# Designing a minibinder against a UPF0033 domain

Our target is a UPF0033 domain-containing protein from Pseudomonadota, possibly just one domain of it. The site is a largely helical surface where greasy side chains lie among polar and acidic ones.

The target sequence: MSDNEQDISVIGSSCPVPLIKLSQAVAEMAQGETLTITGDDPIFEVGVRDFCEANGHEILDVKVHAGGRIEIHIKV

Our starting binder, 78 residues long: SNLSAAGKITLLRNNARVIIRVLLRAGNDDVEMIIENMLDYRDGQGVEMSDADLERFVREEHARIAKEVAAEQAAANQ

Co-folded model of the target and the binder:
């Protein structure tokens, strides 16, 4: 079983674009695989948390960076 | 290899519901923009769902979730 990890940036995008790109990435992933998604939309973190709750994905880590950038590590 | 046809529809539906709720809670009720984005998602992911079925699903869920969010906000204002 291969460890495929994706790293996606949605900086500069606003809802719904970050969640659509997250959903597109998840559709290509097997259970247990991980990805990192980074965004700076004011509702980005809330949206990703809601997406993960709705779909049963685990948030492994959240890193807050300068300029409102939030990096979220997800296990699907 | 990937999700089944039914699994792709389920993922689309779940994603649409999350998007609807997040936007409504943020004060954005533009259902036409949501439909447009979900149609593009469907096409990009090869989801087997007609224009009519997708639009109906989004409009029905938007109306249902909008009532939930409006009730939440009305209670908060009392």

Every structure and outcome here is a computer prediction, not a laboratory measurement. Each trial makes substitutions in the binder and is compared with the best design so far, the incumbent.

## Leu11Ile/Gln45Arg

Leu11, on the binder's first helix, rests against target Ala27 and Phe51; Gln45, on the second, touches target Gln24. On this prediction, the pair would weaken binding. Arg45 gains a salt bridge to target Glu28, but Ile11 only grazes target Ser23, and binder Leu3 and Asn14 lose their contacts. Those losses may outweigh the bridge.

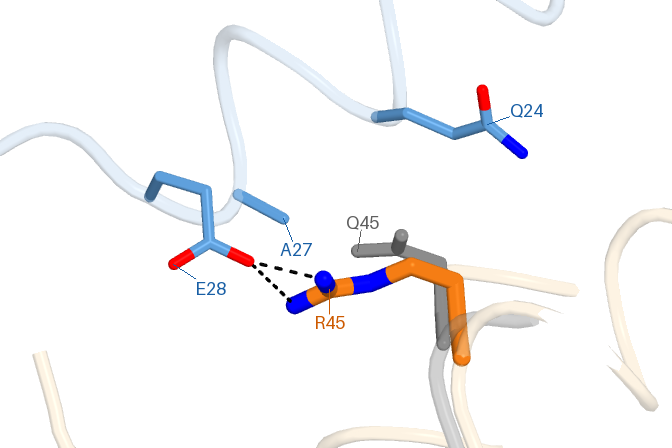
Gln45Arg beside target Gln24, Ala27 and Glu28, with the old side chain gray, the new one orange and target residues blue. Here and below, any dashes link polar atoms that lie close in one sampled model; some don't hold up in repeat predictions, and the text doesn't count them.

## Leu3Ala/Asn15Gln

Leu3, in the opening loop, touches target Ala27, while first-helix Asn15 meets target Ser23 and Phe51. These substitutions hurt predicted binding. Gln15 hydrogen-bonds to Ser23 but leaves Phe51, Ala3 finds no lasting partner, and binder Asn14 loses its hydrogen bond. Reduced packing is a plausible cause.

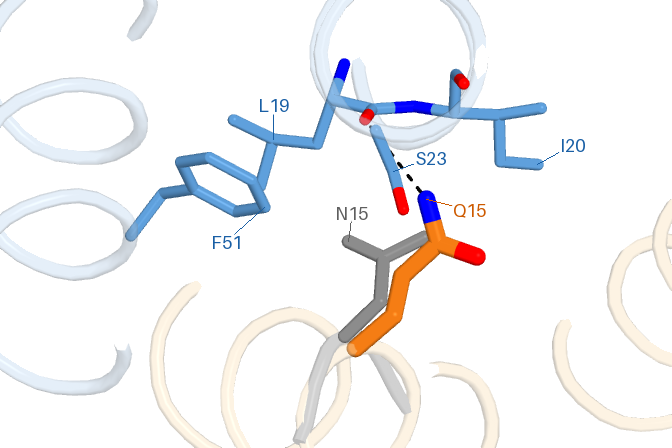
Asn15Gln near target Leu19, Ile20, Ser23 and Phe51.

## Asn15Leu/Tyr41Phe

Again we change Asn15, now with second-helix Tyr41, which contacts target Ile20, Ser23 and Gln24 and hydrogen-bonds to the serine. With both in place, the binder is predicted to far outperform the incumbent, and we carry them forward.

Leu15 keeps the asparagine's partners and adds target Leu19 and Ile20. Phe41 stays against Ser23 and Gln24 without the hydrogen bond. Replacing an amide with hydrocarbon probably suits this greasy patch, though we cannot divide the credit between the substitutions.

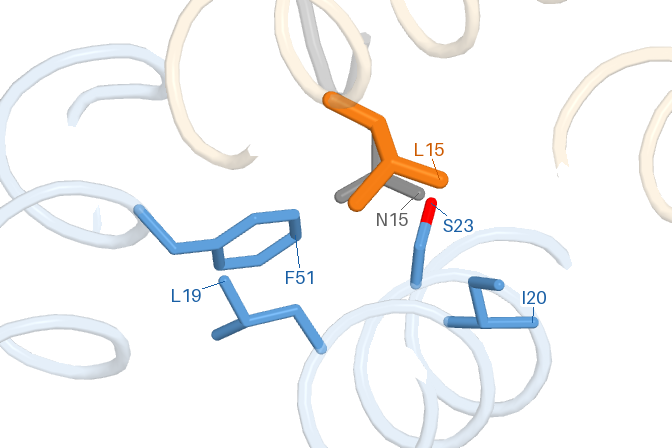
Asn15Leu among target Leu19, Ile20, Ser23 and Phe51.

## Val22Thr/Leu23Tyr

Farther along the first helix, Val22 touches target Ile43, and Leu23 touches target Cys15. The predicted outcome for target engagement is a large loss. Both replacements keep those partners, but binder Met33 leaves target Pro16. Perhaps hydroxyl groups are costly here, or the ring displaces its neighbors.

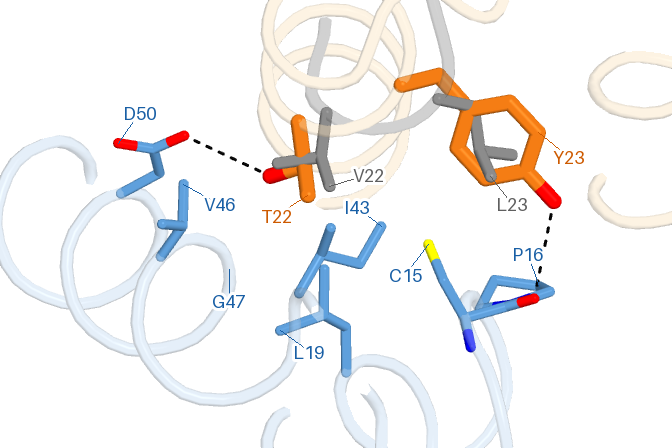
Val22Thr/Leu23Tyr near target Cys15, Pro16, Ile43 and Asp50.

## Leu15Asn/Val18Ala

Leu15 spans target Leu19, Ile20, Ser23 and Phe51; a turn away, Val18 lies against target Asp50 and Phe51. This pair would make binding much weaker, by the prediction. Asn15 gives up Leu19 and Ile20, and Ala18 no longer reaches Asp50. The center of the interface seems underfilled.

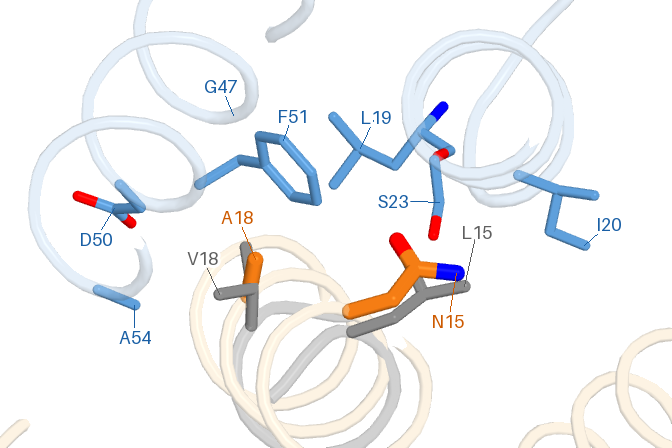
Leu15Asn/Val18Ala facing target Leu19, Ile20, Asp50 and Phe51.

## Asn37Gly/Gln45Arg

On the second helix, Asn37 touches target Pro16 and Ile20, and Gln45 touches target Gln24. The substitutions hurt computed binding. Gly37 scarcely meets Ile20, although binder Phe41 now reaches it. Arg45 again pairs with target Glu28, and again binder Leu3 and Asn14 lose contacts, as does Leu11 with target Ala27. The bridge may shift the binder, and glycine may loosen the helix.

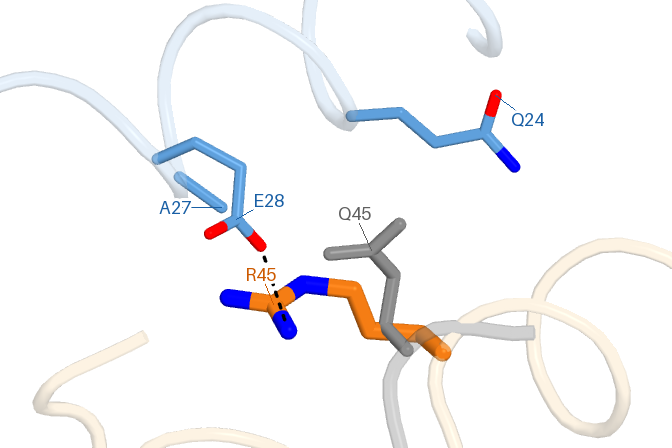
Gln45Arg beside target Gln24, Ala27 and Glu28.

## Ser1Lys/Asn14Ser

Both original residues make hydrogen bonds: terminal Ser1 to the backbone of target Ala27, first-helix Asn14 to target Asn55. So modified, the binder is expected to underperform the incumbent. Ser14 keeps its bond, while Lys1 rests against target Glu28 instead. Losing the backbone bond may matter, but the contacts leave the cause unclear.

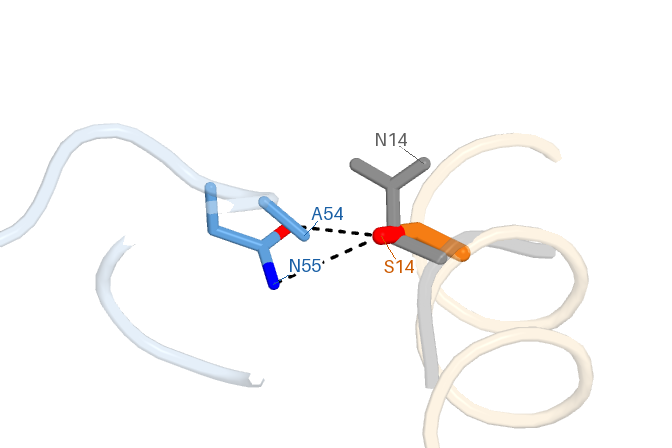
Asn14Ser near target Ala54 and Asn55.

## Leu15Ala/Val18Tyr

We return to Leu15 and Val18, which share target Phe51. The modelled outcome is a large loss, with no trustworthy placement of the binder. Alanine could leave a cavity and tyrosine could crowd the interface, but we have no contacts to check.

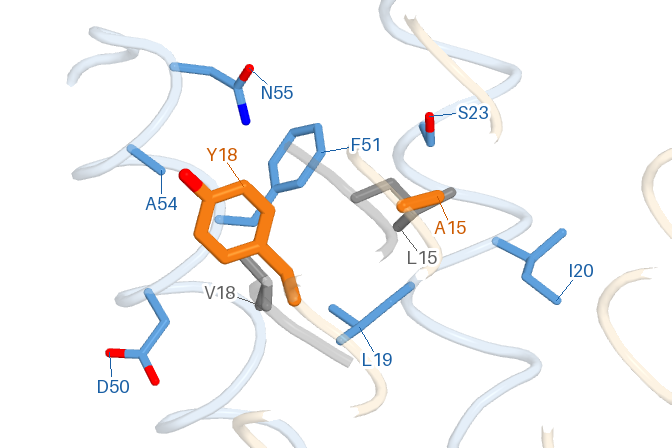
Val18Tyr and Leu15Ala near target Leu19, Ile20, Asp50 and Phe51.

## Asn37Met/Phe41Leu

Asn37 lies against target Pro16 and Ile20, and Phe41 against target Ser23 and Gln24. On this prediction, binding would be much weaker. Met37 keeps its partners, but Leu41 trades both of its own for Ile20. Binder Ala26 leaves target Ile43, and binder Met33 leaves Pro16, suggesting a disturbed fit at that end.

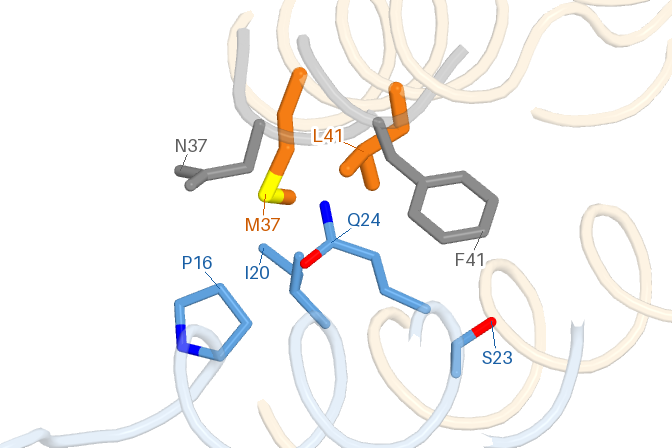
Phe41Leu and Asn37Met near target Pro16, Ile20, Ser23 and Gln24.

## Asn2Lys/Asn14Val

Asn2, in the opening loop, only brushes target Ala27, Met29 and Ala30; Asn14 hydrogen-bonds to target Asn55. These substitutions help predicted binding, and both join the incumbent.

Lys2 settles against target Glu28, Met29 and Ala30, while Val14 exchanges the hydrogen bond for contact with target Ala54. Lysine's long chain and positive charge plausibly suit this acidic edge, and valine suits a methyl neighbor. Either could be responsible.

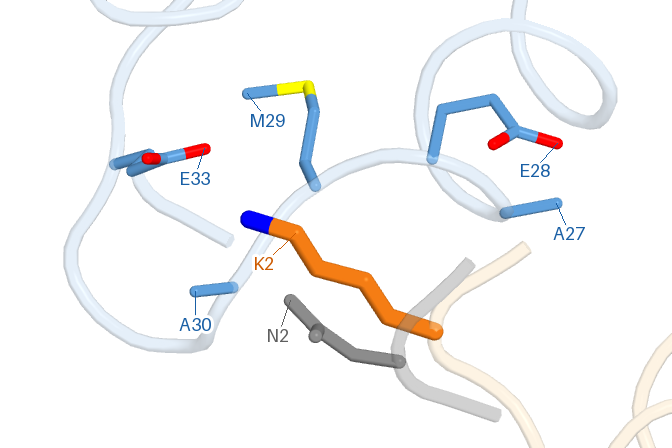
Asn2Lys beside target Glu28, Met29 and Ala30.

## Leu11Ile/Ala26Trp

At opposite ends of the first helix, Leu11 touches target Ala27 and Phe51, and Ala26 touches target Ile43. The variant roughly matches the incumbent in predicted binding and is not kept. Ile11 again just skims target Ser23, while Trp26 adds target Pro42 and binder Val22 gains target Asp50. Gains and losses may cancel, or both positions may be tolerant.

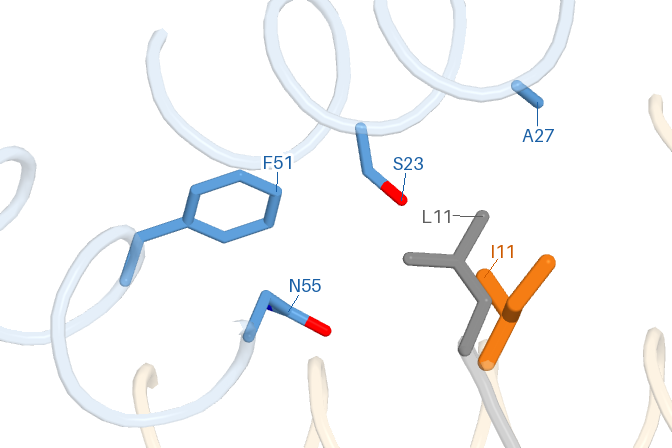
Leu11Ile near target Ser23, Ala27 and Phe51.

## Val18Trp/Arg25Ile

Val18 contacts target Asp50 and Phe51, and Arg25, on the same helix, forms a salt bridge with that aspartate. The computed outcome is a large loss, and the binder's position becomes uncertain. As with tyrosine, a ring at 18 may be too bulky; isoleucine also cannot supply the charge.

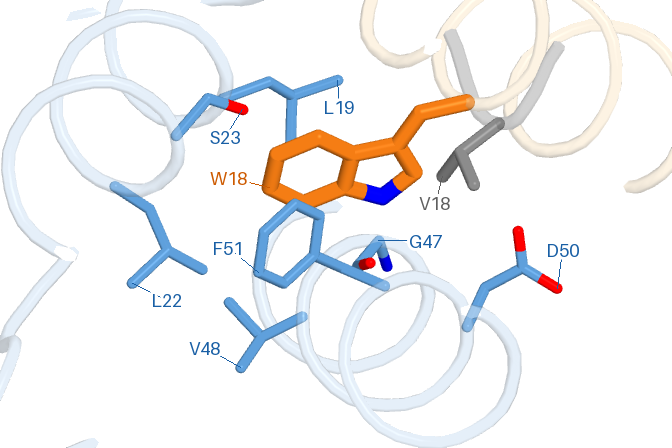
Val18Trp near target Leu19, Gly47, Asp50 and Phe51.

## Val14His/Asn37Met

Val14 touches target Ala54; Asn37 touches target Pro16 and Ile20. This pair would greatly weaken predicted binding. Both replacements keep those partners, and His14 adds target Asn55. Yet binder Ala26 and Met33 lose the same contacts as in the earlier Met37 trial. That repetition casts suspicion on methionine without isolating it.

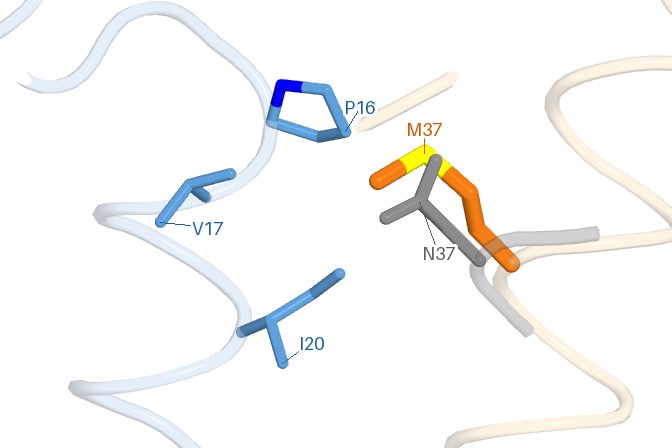
Asn37Met beside target Pro16, Val17 and Ile20.

## Leu3Trp/Leu15Phe

Leu3 meets target Ala27, and Leu15 fills the patch between target Leu19, Ile20, Ser23 and Phe51. The substitutions badly hurt modelled binding, leaving no reliable bound arrangement. Either ring might be too large; at 15, being hydrophobic may not suffice without the right shape.

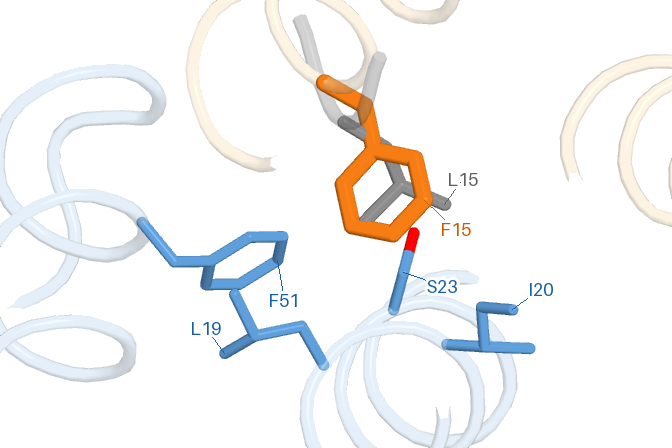
Leu15Phe among target Leu19, Ile20, Ser23 and Phe51.

## Lys2Arg/Leu11Tyr

Lys2 lies along target Glu28, Met29 and Ala30, and Leu11 against target Ala27 and Phe51. With these substitutions, the binder is predicted to roughly match the incumbent, which stays. Tyr11 keeps Ala27 and hydrogen-bonds to the backbone of target Ser23. That may offset losses elsewhere: Arg2 has no stable contact, and binder Leu3, Val14 and Leu15 each lose a partner.

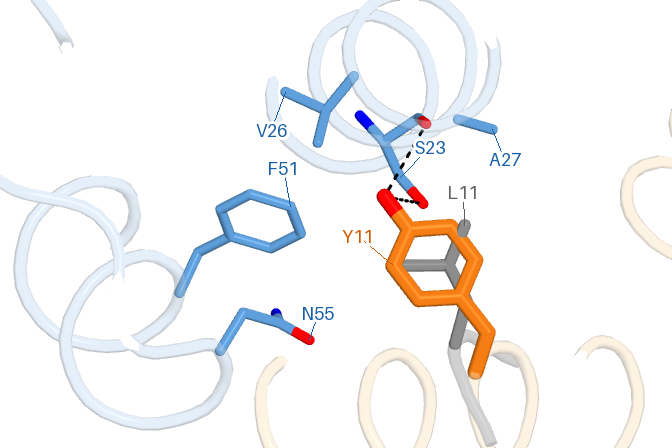
Leu11Tyr near target Ser23, Ala27 and Phe51.

## Lys2Glu/Ala26Leu

Here we change Lys2, beside target Glu28, and Ala26, against target Ile43. The expected outcome for engagement is a loss. Leu26 keeps Ile43, but Glu2 merely grazes target Ala27, perhaps repelled by Glu28. Target Phe51 also exchanges binder Leu15 for Val14, suggesting a shifted fit.

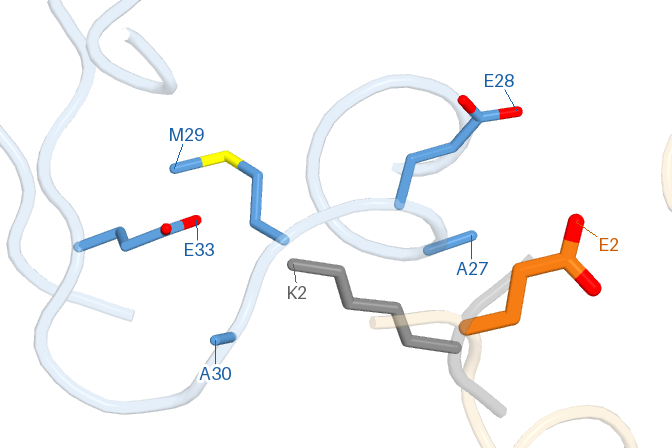
Lys2Glu near target Ala27, Glu28, Met29 and Ala30.

## Lys2Arg/Phe41Arg

Lys2 contacts target Glu28, Met29 and Ala30, while Phe41 covers target Ser23 and Gln24. On this prediction, binding would be far weaker, with no dependable docking position. Since Arg2 appeared in a roughly neutral variant, replacing the ring at 41 with a charge is the likelier cause.

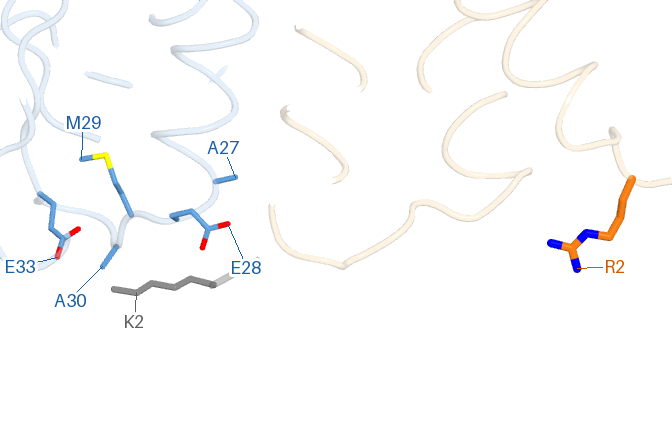
Lys2Arg, laid onto the earlier design's pose, near target Glu28, Met29 and Ala30.

## What this target wants

The best design carries Asn2Lys/Asn14Val/Asn15Leu/Tyr41Phe. It is predicted to bind far better than the start, with a confidently modelled interface.

Its sequence: SKLSAAGKITLLRVLARVIIRVLLRAGNDDVEMIIENMLDFRDGQGVEMSDADLERFVREEHARIAKEVAAEQAAANQ

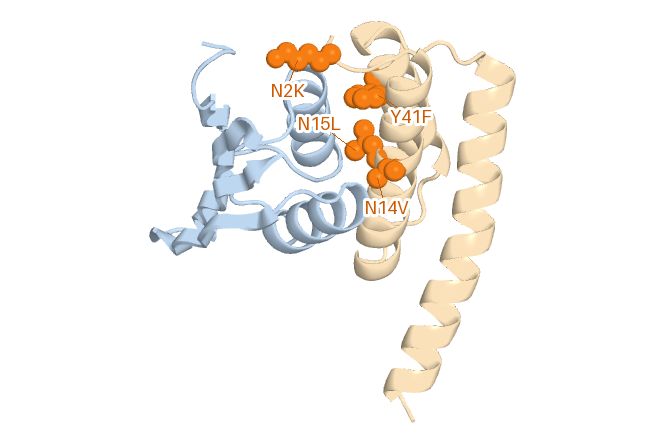
The final complex, with the target pale blue, the binder pale orange and side chains that differ from the start as orange spheres.

The predictions favor a fitted hydrophobic stripe on the binder's first helix: leucine at 15 against target Leu19, Ile20, Ser23 and Phe51, with compact valines at 14 and 18. Binder Ile19, Val22 and Leu23 extend it toward target Pro16, Ile43 and Cys15. On the second helix, they favor phenylalanine at 41 over target Ser23 and Gln24, with asparagine retained at 37. At the edges, they favor binder Lys2 near target Glu28 and binder Arg25 paired with target Asp50. Binder positions 11 and 26 appear more forgiving.

Because substitutions came in pairs, the warnings are provisional. In the binder, the predictions disfavor rings or alanine at 15 and 18, polar replacements at 15, 22 and 23, methionine or glycine at 37, leucine or arginine at 41, and an acid at 2. Nor do they reward a new salt bridge from 45 that comes with lost contacts elsewhere.